# Mutations at the interface of an antibody Fv and an SRPBCC domain protein

## The target and its site

The target is an SRPBCC domain-containing protein from an Anaerolineales bacterium, and the sequence used here may represent one domain of it.

Target sequence: MRETMERRIRFQLDLKATPEEVWDAWLTAHTFFAPESKIDARPGGAYEMYFDLAAAPGSRGGEGLVFLALQRPHLISFTWNAPPHLADVRPQHTHITVRLEPLANGTRLHFCEDGFGQGGQWEQRIEYFRRAWGKVILPRLAYRFDKGPVDWAHPPDLDAYVDLVTEIRE

The site combines a helical surface with neighbouring loops. The binder is an antibody Fv, whose residues are labelled VH or VL and numbered sequentially along each chain.

Starting design: VH: QVQLQESGPGLVKPSETLSLTCSISGVSDEFIDVSWIRQSPGKGLEWIGYIEEIGNSNYNPSLKSRLTISVDTSKNQFSLKITSVTAADTAVYYCASLGPRRRKGFAYWGQGTPVTVSS VL: EIVLTQSPATLSVSPGGRASLSCRASQSVDDYLSWYQQKPGQAPRLVIYGASNRATDISPRFSGSRSGTDFNLTISRMQSGDFAVYFCQQIYRFPWTFGQGTKLEIK

Folding the sequences together gives this model.
């Protein structure tokens, strides 16, 4: 039995949209990801998500983050951080890769986050985002393609979409 | 089962800060939301604000300038702060949640905690 | 801001009778309307969500309905535990708002 192994968060989601439409949705992040964002769509450009608009800058969500690769329509890759309350690990970024596989009637999205550390707040960091991606953000992407952009005036009902997101165990 | 419990001082002096905590249990692998709601004689039920564990929030405009709502998922705690309180802030304070399925109604409520603003 | 107007303010019903409580929204809330029961000294309890769905453990004697912006809560065969204050609430658009309440009392 191995003593250590790199931990990853992996999901799969099938969408009734073309790879181009799904790829472009990651650049219109206000439609599913966060109510506000800062996006400069180039390698090294900003990719920031502001969830808590009442908080001070630096404590609003995904901040100080950048794109790594942009290969439309197949690949988006960017850095990610811990939520503000996990302050010990928030300065250490992780890596997200979104890959889009064409299907006959849509797209299969492959999501992977890696680059997690060990010890301290890392266990809480992994568990937070397993739930955040799997139960909230990726289901909202499915919602967005079925019902239209999220209306931040009220929480969307995600009940029909949560089960569309499949966690991939290693 | 999801359970919510408010805690904090029952008496606050005018001009000071009201500070409450909502503790959550019974949620293992789901994200939930919390709203703060207060009930005063003569004003009925007033929604104060909403926050999700992911951080998405919204505040009642009538209180927004004095209001902070926050979450610490590592402690399963949500917080409410209202600055510069007056007698008008005297109420029973509740935390409430739509629950993991995000049904169209507050399925879960704390027992409520009375707060009096008095000299 | 969406205003919810409940009527009547007080409704007297004999045990075993039928109560009908009204909530009118000042603009569309779709089906994002809920009903709560509150007894003295207790937190509100969800009775109906999504305009017409009963919450967990709520008797089939309770039913909710919608016609446009008009919503009703109906309680049949009234029992002693049903006499309480009832509030409607919308969660369609921030700020979320409650109605002022209807007190349902024994006749």

In the starting complex, CDR-H1 and CDR-H2 meet the target's helical residues Tyr128, Arg131, Ala132, Val136, Ile137 and Arg140. CDR-H2 also reaches the target loop bearing Phe51 and Asp52, while the VH framework rests against target His85. VL lies along the target loop from Asp151 to Pro155, and CDR-H3 meets target Asp159 further along it.

All complexes described here are computed models, so every binding outcome is a prediction rather than a measurement. Each variant is made from, and compared with, the best design so far, called the template.

## CDR-H2 and the third loops of VH and VL

The first variant combines VH Glu52 to Asp with VH Asn56 to Met. In the template, the glutamate forms a salt bridge with target Arg140 and the asparagine lies against target Trp152. The variant ranks better and becomes the template. The shorter VH Asp52 has no stable target contact, whereas VH Met56 touches target Pro35 as well as Trp152. VH Phe31 also loses its contacts with target Tyr128, Arg131 and Ala132. Methionine plausibly suits its nonpolar neighbours, but neither mutation can be credited separately.

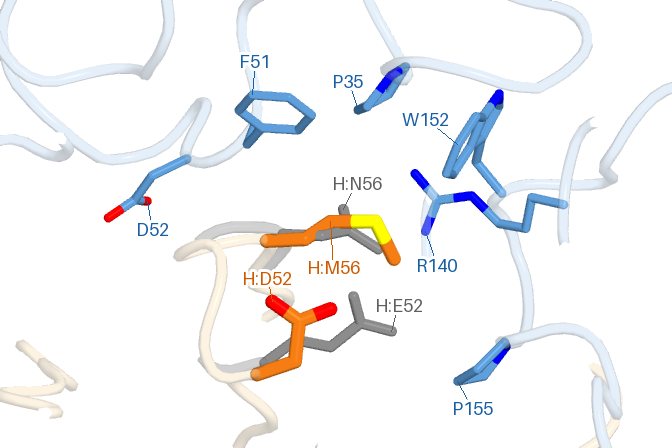
VH Asn56 to Met and VH Glu52 to Asp, with old side chains in gray, new ones in orange and target residues, including Pro35, Arg140 and Trp152, in blue. Dashes in these pictures mark polar contacts in a single prediction; only those that persist from model to model count as bonds in the text.

VH Phe106 to Leu alters a CDR-H3 residue that makes no persistent contact with the target. The mutation is predicted to be helpful and is carried forward. The leucine does not engage the target either, and a salt bridge between VH Arg103 and target Asp159 disappears. The contacts do not explain the gain, although an indirect effect on loop shape is possible.

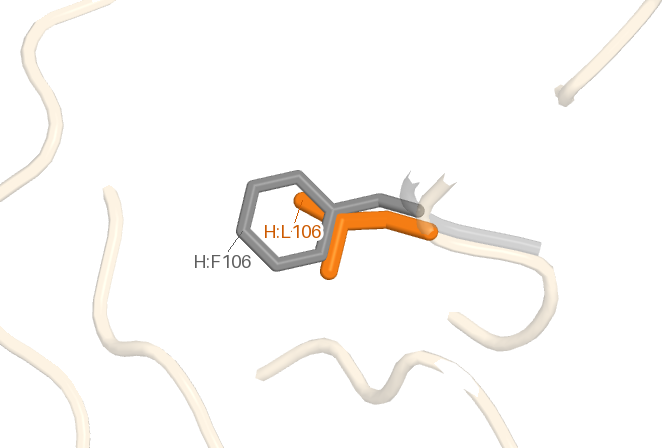
VH Phe106 to Leu, with no target residue near enough to be drawn.

The next variant pairs VH Ile54 to Leu with VL Ile91 to Val. In the template, VH Ile54 sits against target Phe51 and Ala132, and VL Ile91 only grazes target Pro155. The pair is superior by the score, and both mutations enter the template. VH Leu54 contacts target Phe51, Tyr128 and Ile137, while VL Val91 just reaches target His154. VH Glu30 and VH Phe31 regain contacts with the helix, as VH Ser57, Tyr59 and Asp72 lose theirs with target loops. Leucine's different branching may fit this hydrophobic patch better, though the VL mutation could also contribute.

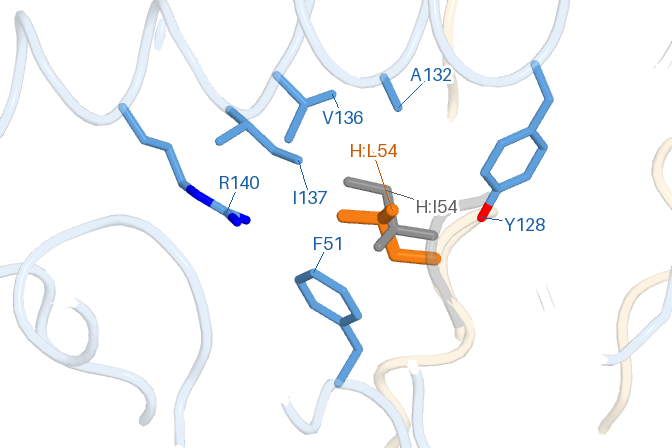
VH Ile54 to Leu among target Phe51, Tyr128, Ala132 and Ile137.

## CDR-H1 along the helix, with VH Tyr50 and VL Tyr32

VH Asp29 to Val is tested together with VH Tyr50 to Phe. The aspartate lies near the like charge of target Glu127, and the tyrosine rests on target Pro155. This variant is predicted to bind worse, so the template stands. Neither new side chain holds a target contact. VH Glu30 exchanges its backbone hydrogen bond to target Arg131 for contacts with target His85 and Tyr128, and VH Phe31 leaves target Ala132 and Val136. Any relief of charge repulsion seems to be outweighed, but either mutation could be responsible.

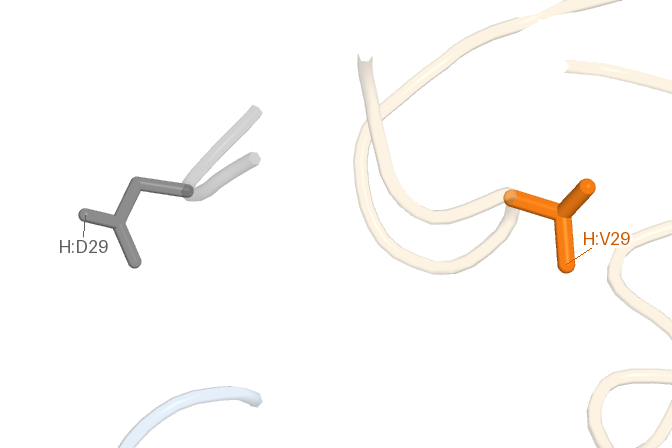
VH Asp29 to Val, with the old binder superimposed on the new pose and no target residue within drawing range.

VH Glu30 to Asp shortens a residue that makes a backbone hydrogen bond to target Arg131. The variant ranks worse and is set aside. A salt bridge with target Lys135 replaces that bond, while VH Met56 loses target Trp152 and VL Tyr32 loses its hydrogen bond to target His154. The new charge pair apparently fails to make up for the other changes.

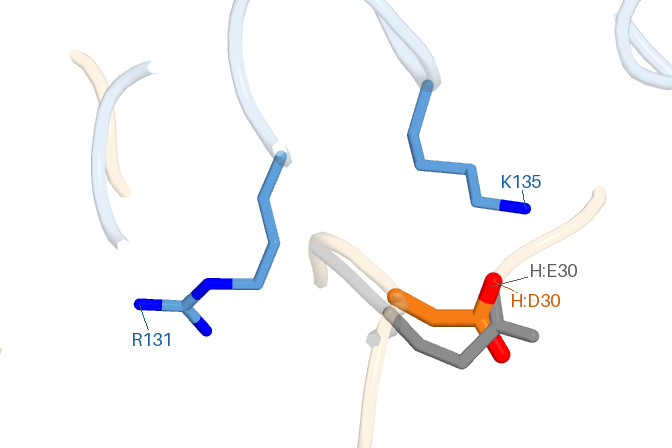
VH Glu30 to Asp beside target Arg131 and Lys135.

VH Glu30 to Tyr places a neutral aromatic ring at the same position, next to target Arg131. The result is inferior by the score and is not kept. The backbone hydrogen bond survives and VH Lys104 gains a salt bridge with target Asp157, but VH Tyr50 and VH Leu98 come away from target Pro155. Since retaining either the charge or the backbone bond is insufficient, glutamate's length and charge may matter together.

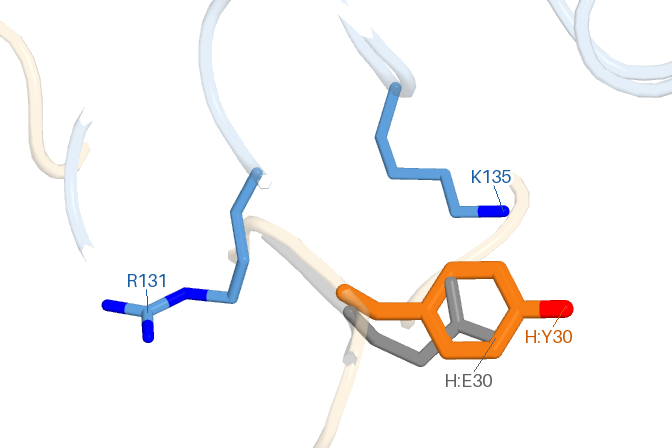
VH Glu30 to Tyr, shown with target Arg131 and Lys135.

Another variant joins VH Phe31 to Lys with VL Tyr32 to Lys. The phenylalanine lies across target Tyr128, Arg131, Ala132 and Val136, and the tyrosine both contacts and hydrogen bonds to target His154. The variant is expected to be a far weaker binder and is discarded. VH Lys31 retains only target Val136, VL Lys32 scarcely reaches His154, and the backbone bond of VH Glu30 is lost. Flexible, charged chains probably replace the broad ring surfaces poorly, although the share of each mutation is unknown.

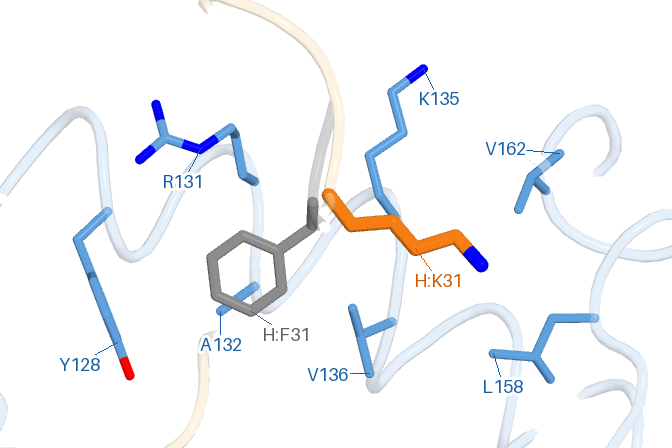
VH Phe31 to Lys near target Tyr128, Arg131, Ala132, Lys135 and Val136.

VH Phe31 to Leu changes only the ring on that helical patch, keeping the position hydrophobic. The mutation is predicted to be harmful, and phenylalanine stays. Leucine makes just a glancing contact with target Arg131, and neighbouring VH Glu30 again loses its backbone bond. Hydrophobicity alone therefore appears insufficient, and the size and flatness of the ring probably help it cover the helix.

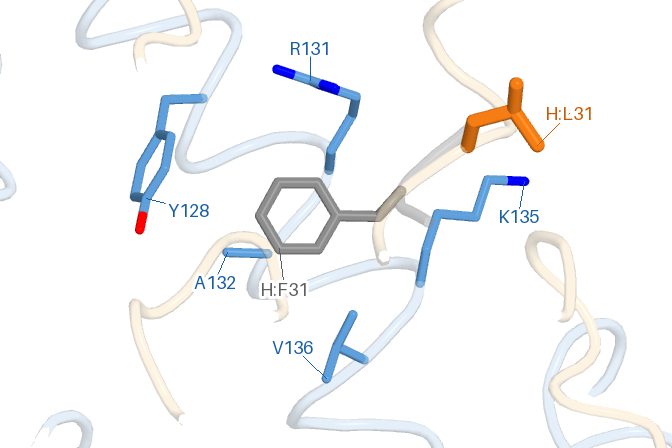
VH Phe31 to Leu facing target Tyr128, Arg131, Ala132 and Val136.

## The target loop from Trp152 to Asp159

VH Tyr50 to Leu puts an aliphatic side chain in place of the ring that touches target Pro155. This variant ranks worse and is not adopted. The leucine has no lasting target contact, VH Leu98 also loses Pro155, and VL Tyr32 loses its hydrogen bond to target His154. Aromatic rings often sit well against proline, but phenylalanine also failed to hold this contact in the earlier paired variant. Tyrosine may therefore help position the surrounding residues as well.

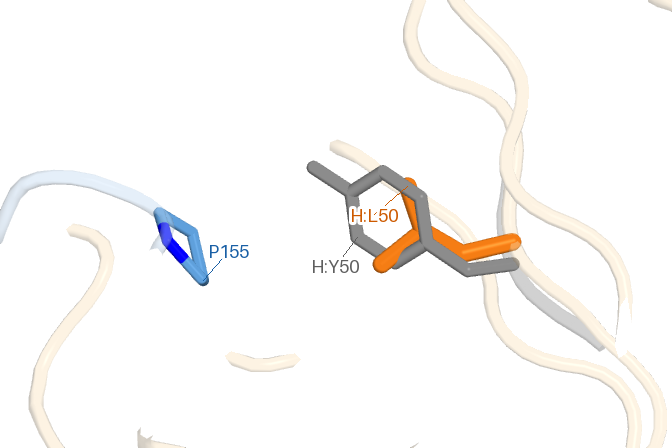
VH Tyr50 to Leu next to target Pro155.

VH Met56 to Asn restores the starting residue where methionine lies against target Trp152. The variant ranks about the same, and the template keeps methionine. Asparagine only brushes target Pro35, Phe51 and Trp152. VH Ser57 and VH Tyr59 recover contacts with target Asp52 and Ala54, while VH Tyr50 and VH Leu98 lose target Pro155. Methionine thus seems dispensable in this background, perhaps because the gains and losses offset each other.

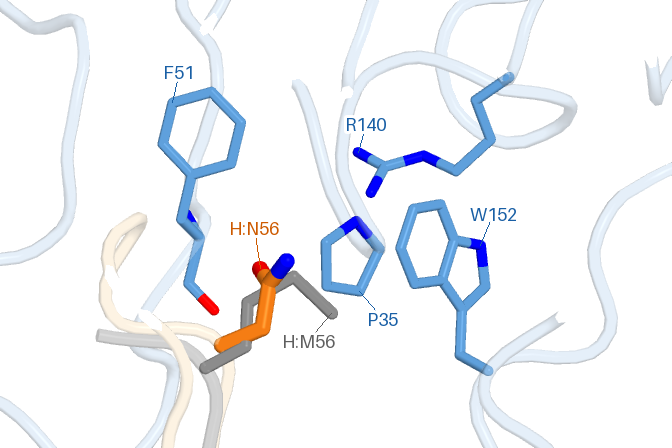
VH Met56 to Asn amid target Pro35, Phe51, Arg140 and Trp152.

VL Tyr92 to Met alters a CDR-L3 residue that leans on target His154 and makes a backbone hydrogen bond to it. The mutation is predicted to be harmless but brings no gain, and is not carried forward. Methionine preserves both interactions, which suggests that a ring is not required here. VH Leu98 loses target Pro155 and VH Arg101 loses its backbone bond with target Leu158, without evident cost.

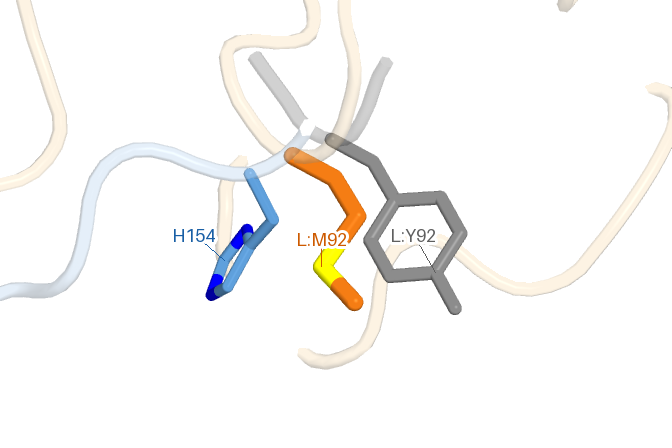
VL Tyr92 to Met alongside target His154.

VH Arg103 to His replaces a CDR-H3 side chain that, in the current template, touches target Asp159 and forms a salt bridge with it. Predicted binding is essentially unchanged, and the template is retained. Histidine makes no stable contact with the target. This salt bridge may be redundant, since VH Arg101 also pairs with target Asp159.

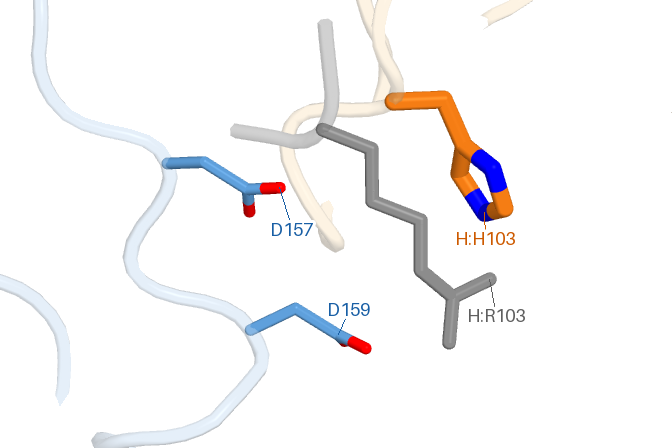
VH Arg103 to His near target Asp157 and Asp159.

## The helical face and its flanking loops

VH Phe31 to Glu is combined with VH Glu53 to Asp. The phenylalanine covers the helical patch, while VH Glu53 makes a backbone hydrogen bond to target Tyr128 and a salt bridge with target Arg131. The variant ranks far worse and is dropped. VH Glu31 touches only target Val136, and VH Asp53 keeps the backbone bond without the salt bridge. A carboxylate probably suits the largely nonpolar patch poorly, and aspartate may be too short to reach the arginine, but these effects are not separated.

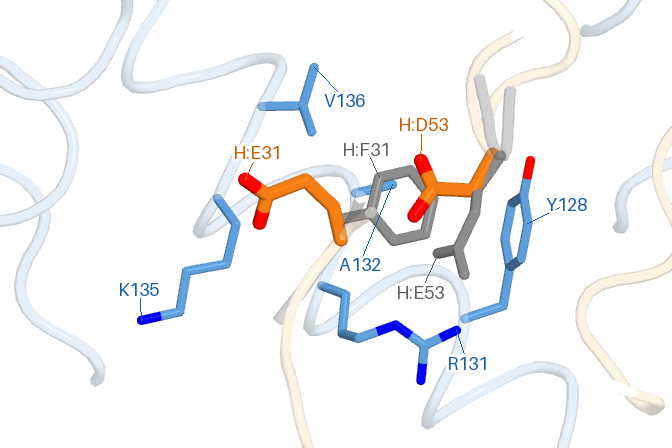
VH Phe31 to Glu and VH Glu53 to Asp, with target Tyr128, Arg131, Ala132 and Val136.

VH Arg101 to Asn is made alongside VL Tyr92 to Ser. The arginine hydrogen bonds with the backbone of target Leu158 and Asp159, lies against target Asp159 and Val162, and forms salt bridges with target Asp159 and Asp163. The tyrosine contacts target His154. This pair is predicted to bind far worse, leaving the template unchanged. VH Asn101 only skims target Asp157 and Asp159, and VL Ser92 keeps its backbone bond but no longer lies against His154. Losing a long cation at an acidic patch is a likely cause, though the small serine may add to the cost.

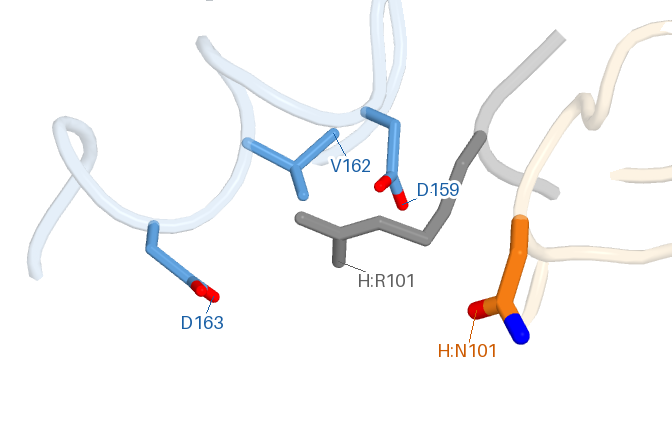
VH Arg101 to Asn beside target Asp159, Val162 and Asp163.

VH Leu54 to Ile is paired with VH Ser57 to Tyr. The leucine sits among target Phe51, Tyr128 and Ile137, and the serine lightly touches target Asp52 and Ala54. The variant is far inferior by the score and is not kept. VH Ile54 leaves Phe51 and contacts target Tyr128, Ala132, Val136 and Ile137, while VH Tyr57 rests on target Asp52. VH Glu30 loses its backbone bond, and VH Phe31 loses target Tyr128 and Arg131. The altered branching, the added bulk or both may disturb how CDR-H1 meets the helix.

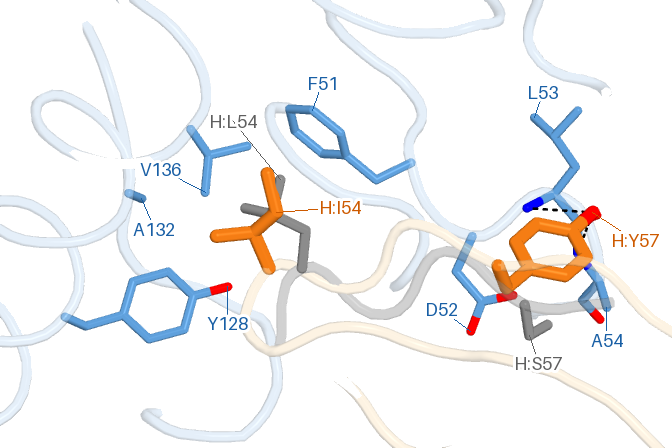
VH Leu54 to Ile and VH Ser57 to Tyr, with target residues including Phe51, Asp52, Ala54 and Tyr128.

## The interface as a whole

The best design is the third variant, which carries VH Glu52 to Asp, VH Ile54 to Leu, VH Asn56 to Met, VH Phe106 to Leu and VL Ile91 to Val. It ranks far better than the starting design, and its interface is predicted with confidence.

Final design: VH: QVQLQESGPGLVKPSETLSLTCSISGVSDEFIDVSWIRQSPGKGLEWIGYIDELGMSNYNPSLKSRLTISVDTSKNQFSLKITSVTAADTAVYYCASLGPRRRKGLAYWGQGTPVTVSS VL: EIVLTQSPATLSVSPGGRASLSCRASQSVDDYLSWYQQKPGQAPRLVIYGASNRATDISPRFSGSRSGTDFNLTISRMQSGDFAVYFCQQVYRFPWTFGQGTKLEIK

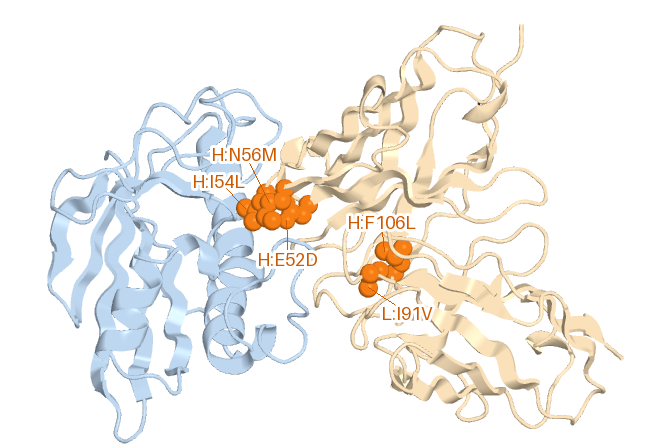
The final complex, with the target in pale blue, the binder in pale orange and side chains that differ from the start as orange spheres.

On the helical face, the predictions favor an aromatic ring at VH 31 and glutamate at VH 30, both supported by single mutations. Paired mutations suggest, less directly, leucine at VH 54 between target Phe51, Tyr128 and Ile137, and an acid at VH 53 long enough to reach target Arg131. Leucine is favored over phenylalanine at VH 106 despite having no stable target contact.

Along the target stretch from Asp151 to Asp163, the predictions favor tyrosine at VH 50 and, on paired evidence, arginine at VH 101 facing the aspartates. VL Tyr32, Arg93, Phe94 and Trp96 also line this stretch, and VH Thr73 meets target His85, although none is tested alone. There is latitude at VH 56, VH 103 and VL 92, which accept asparagine, histidine and methionine respectively.

The changes to avoid, according to these models, are smaller or charged side chains at VH 31, leucine at VH 50, and combinations that shorten VH Glu53 or VH Arg101 or add bulk at VH 57. A new salt bridge is not enough to improve predicted binding when established contacts elsewhere are lost.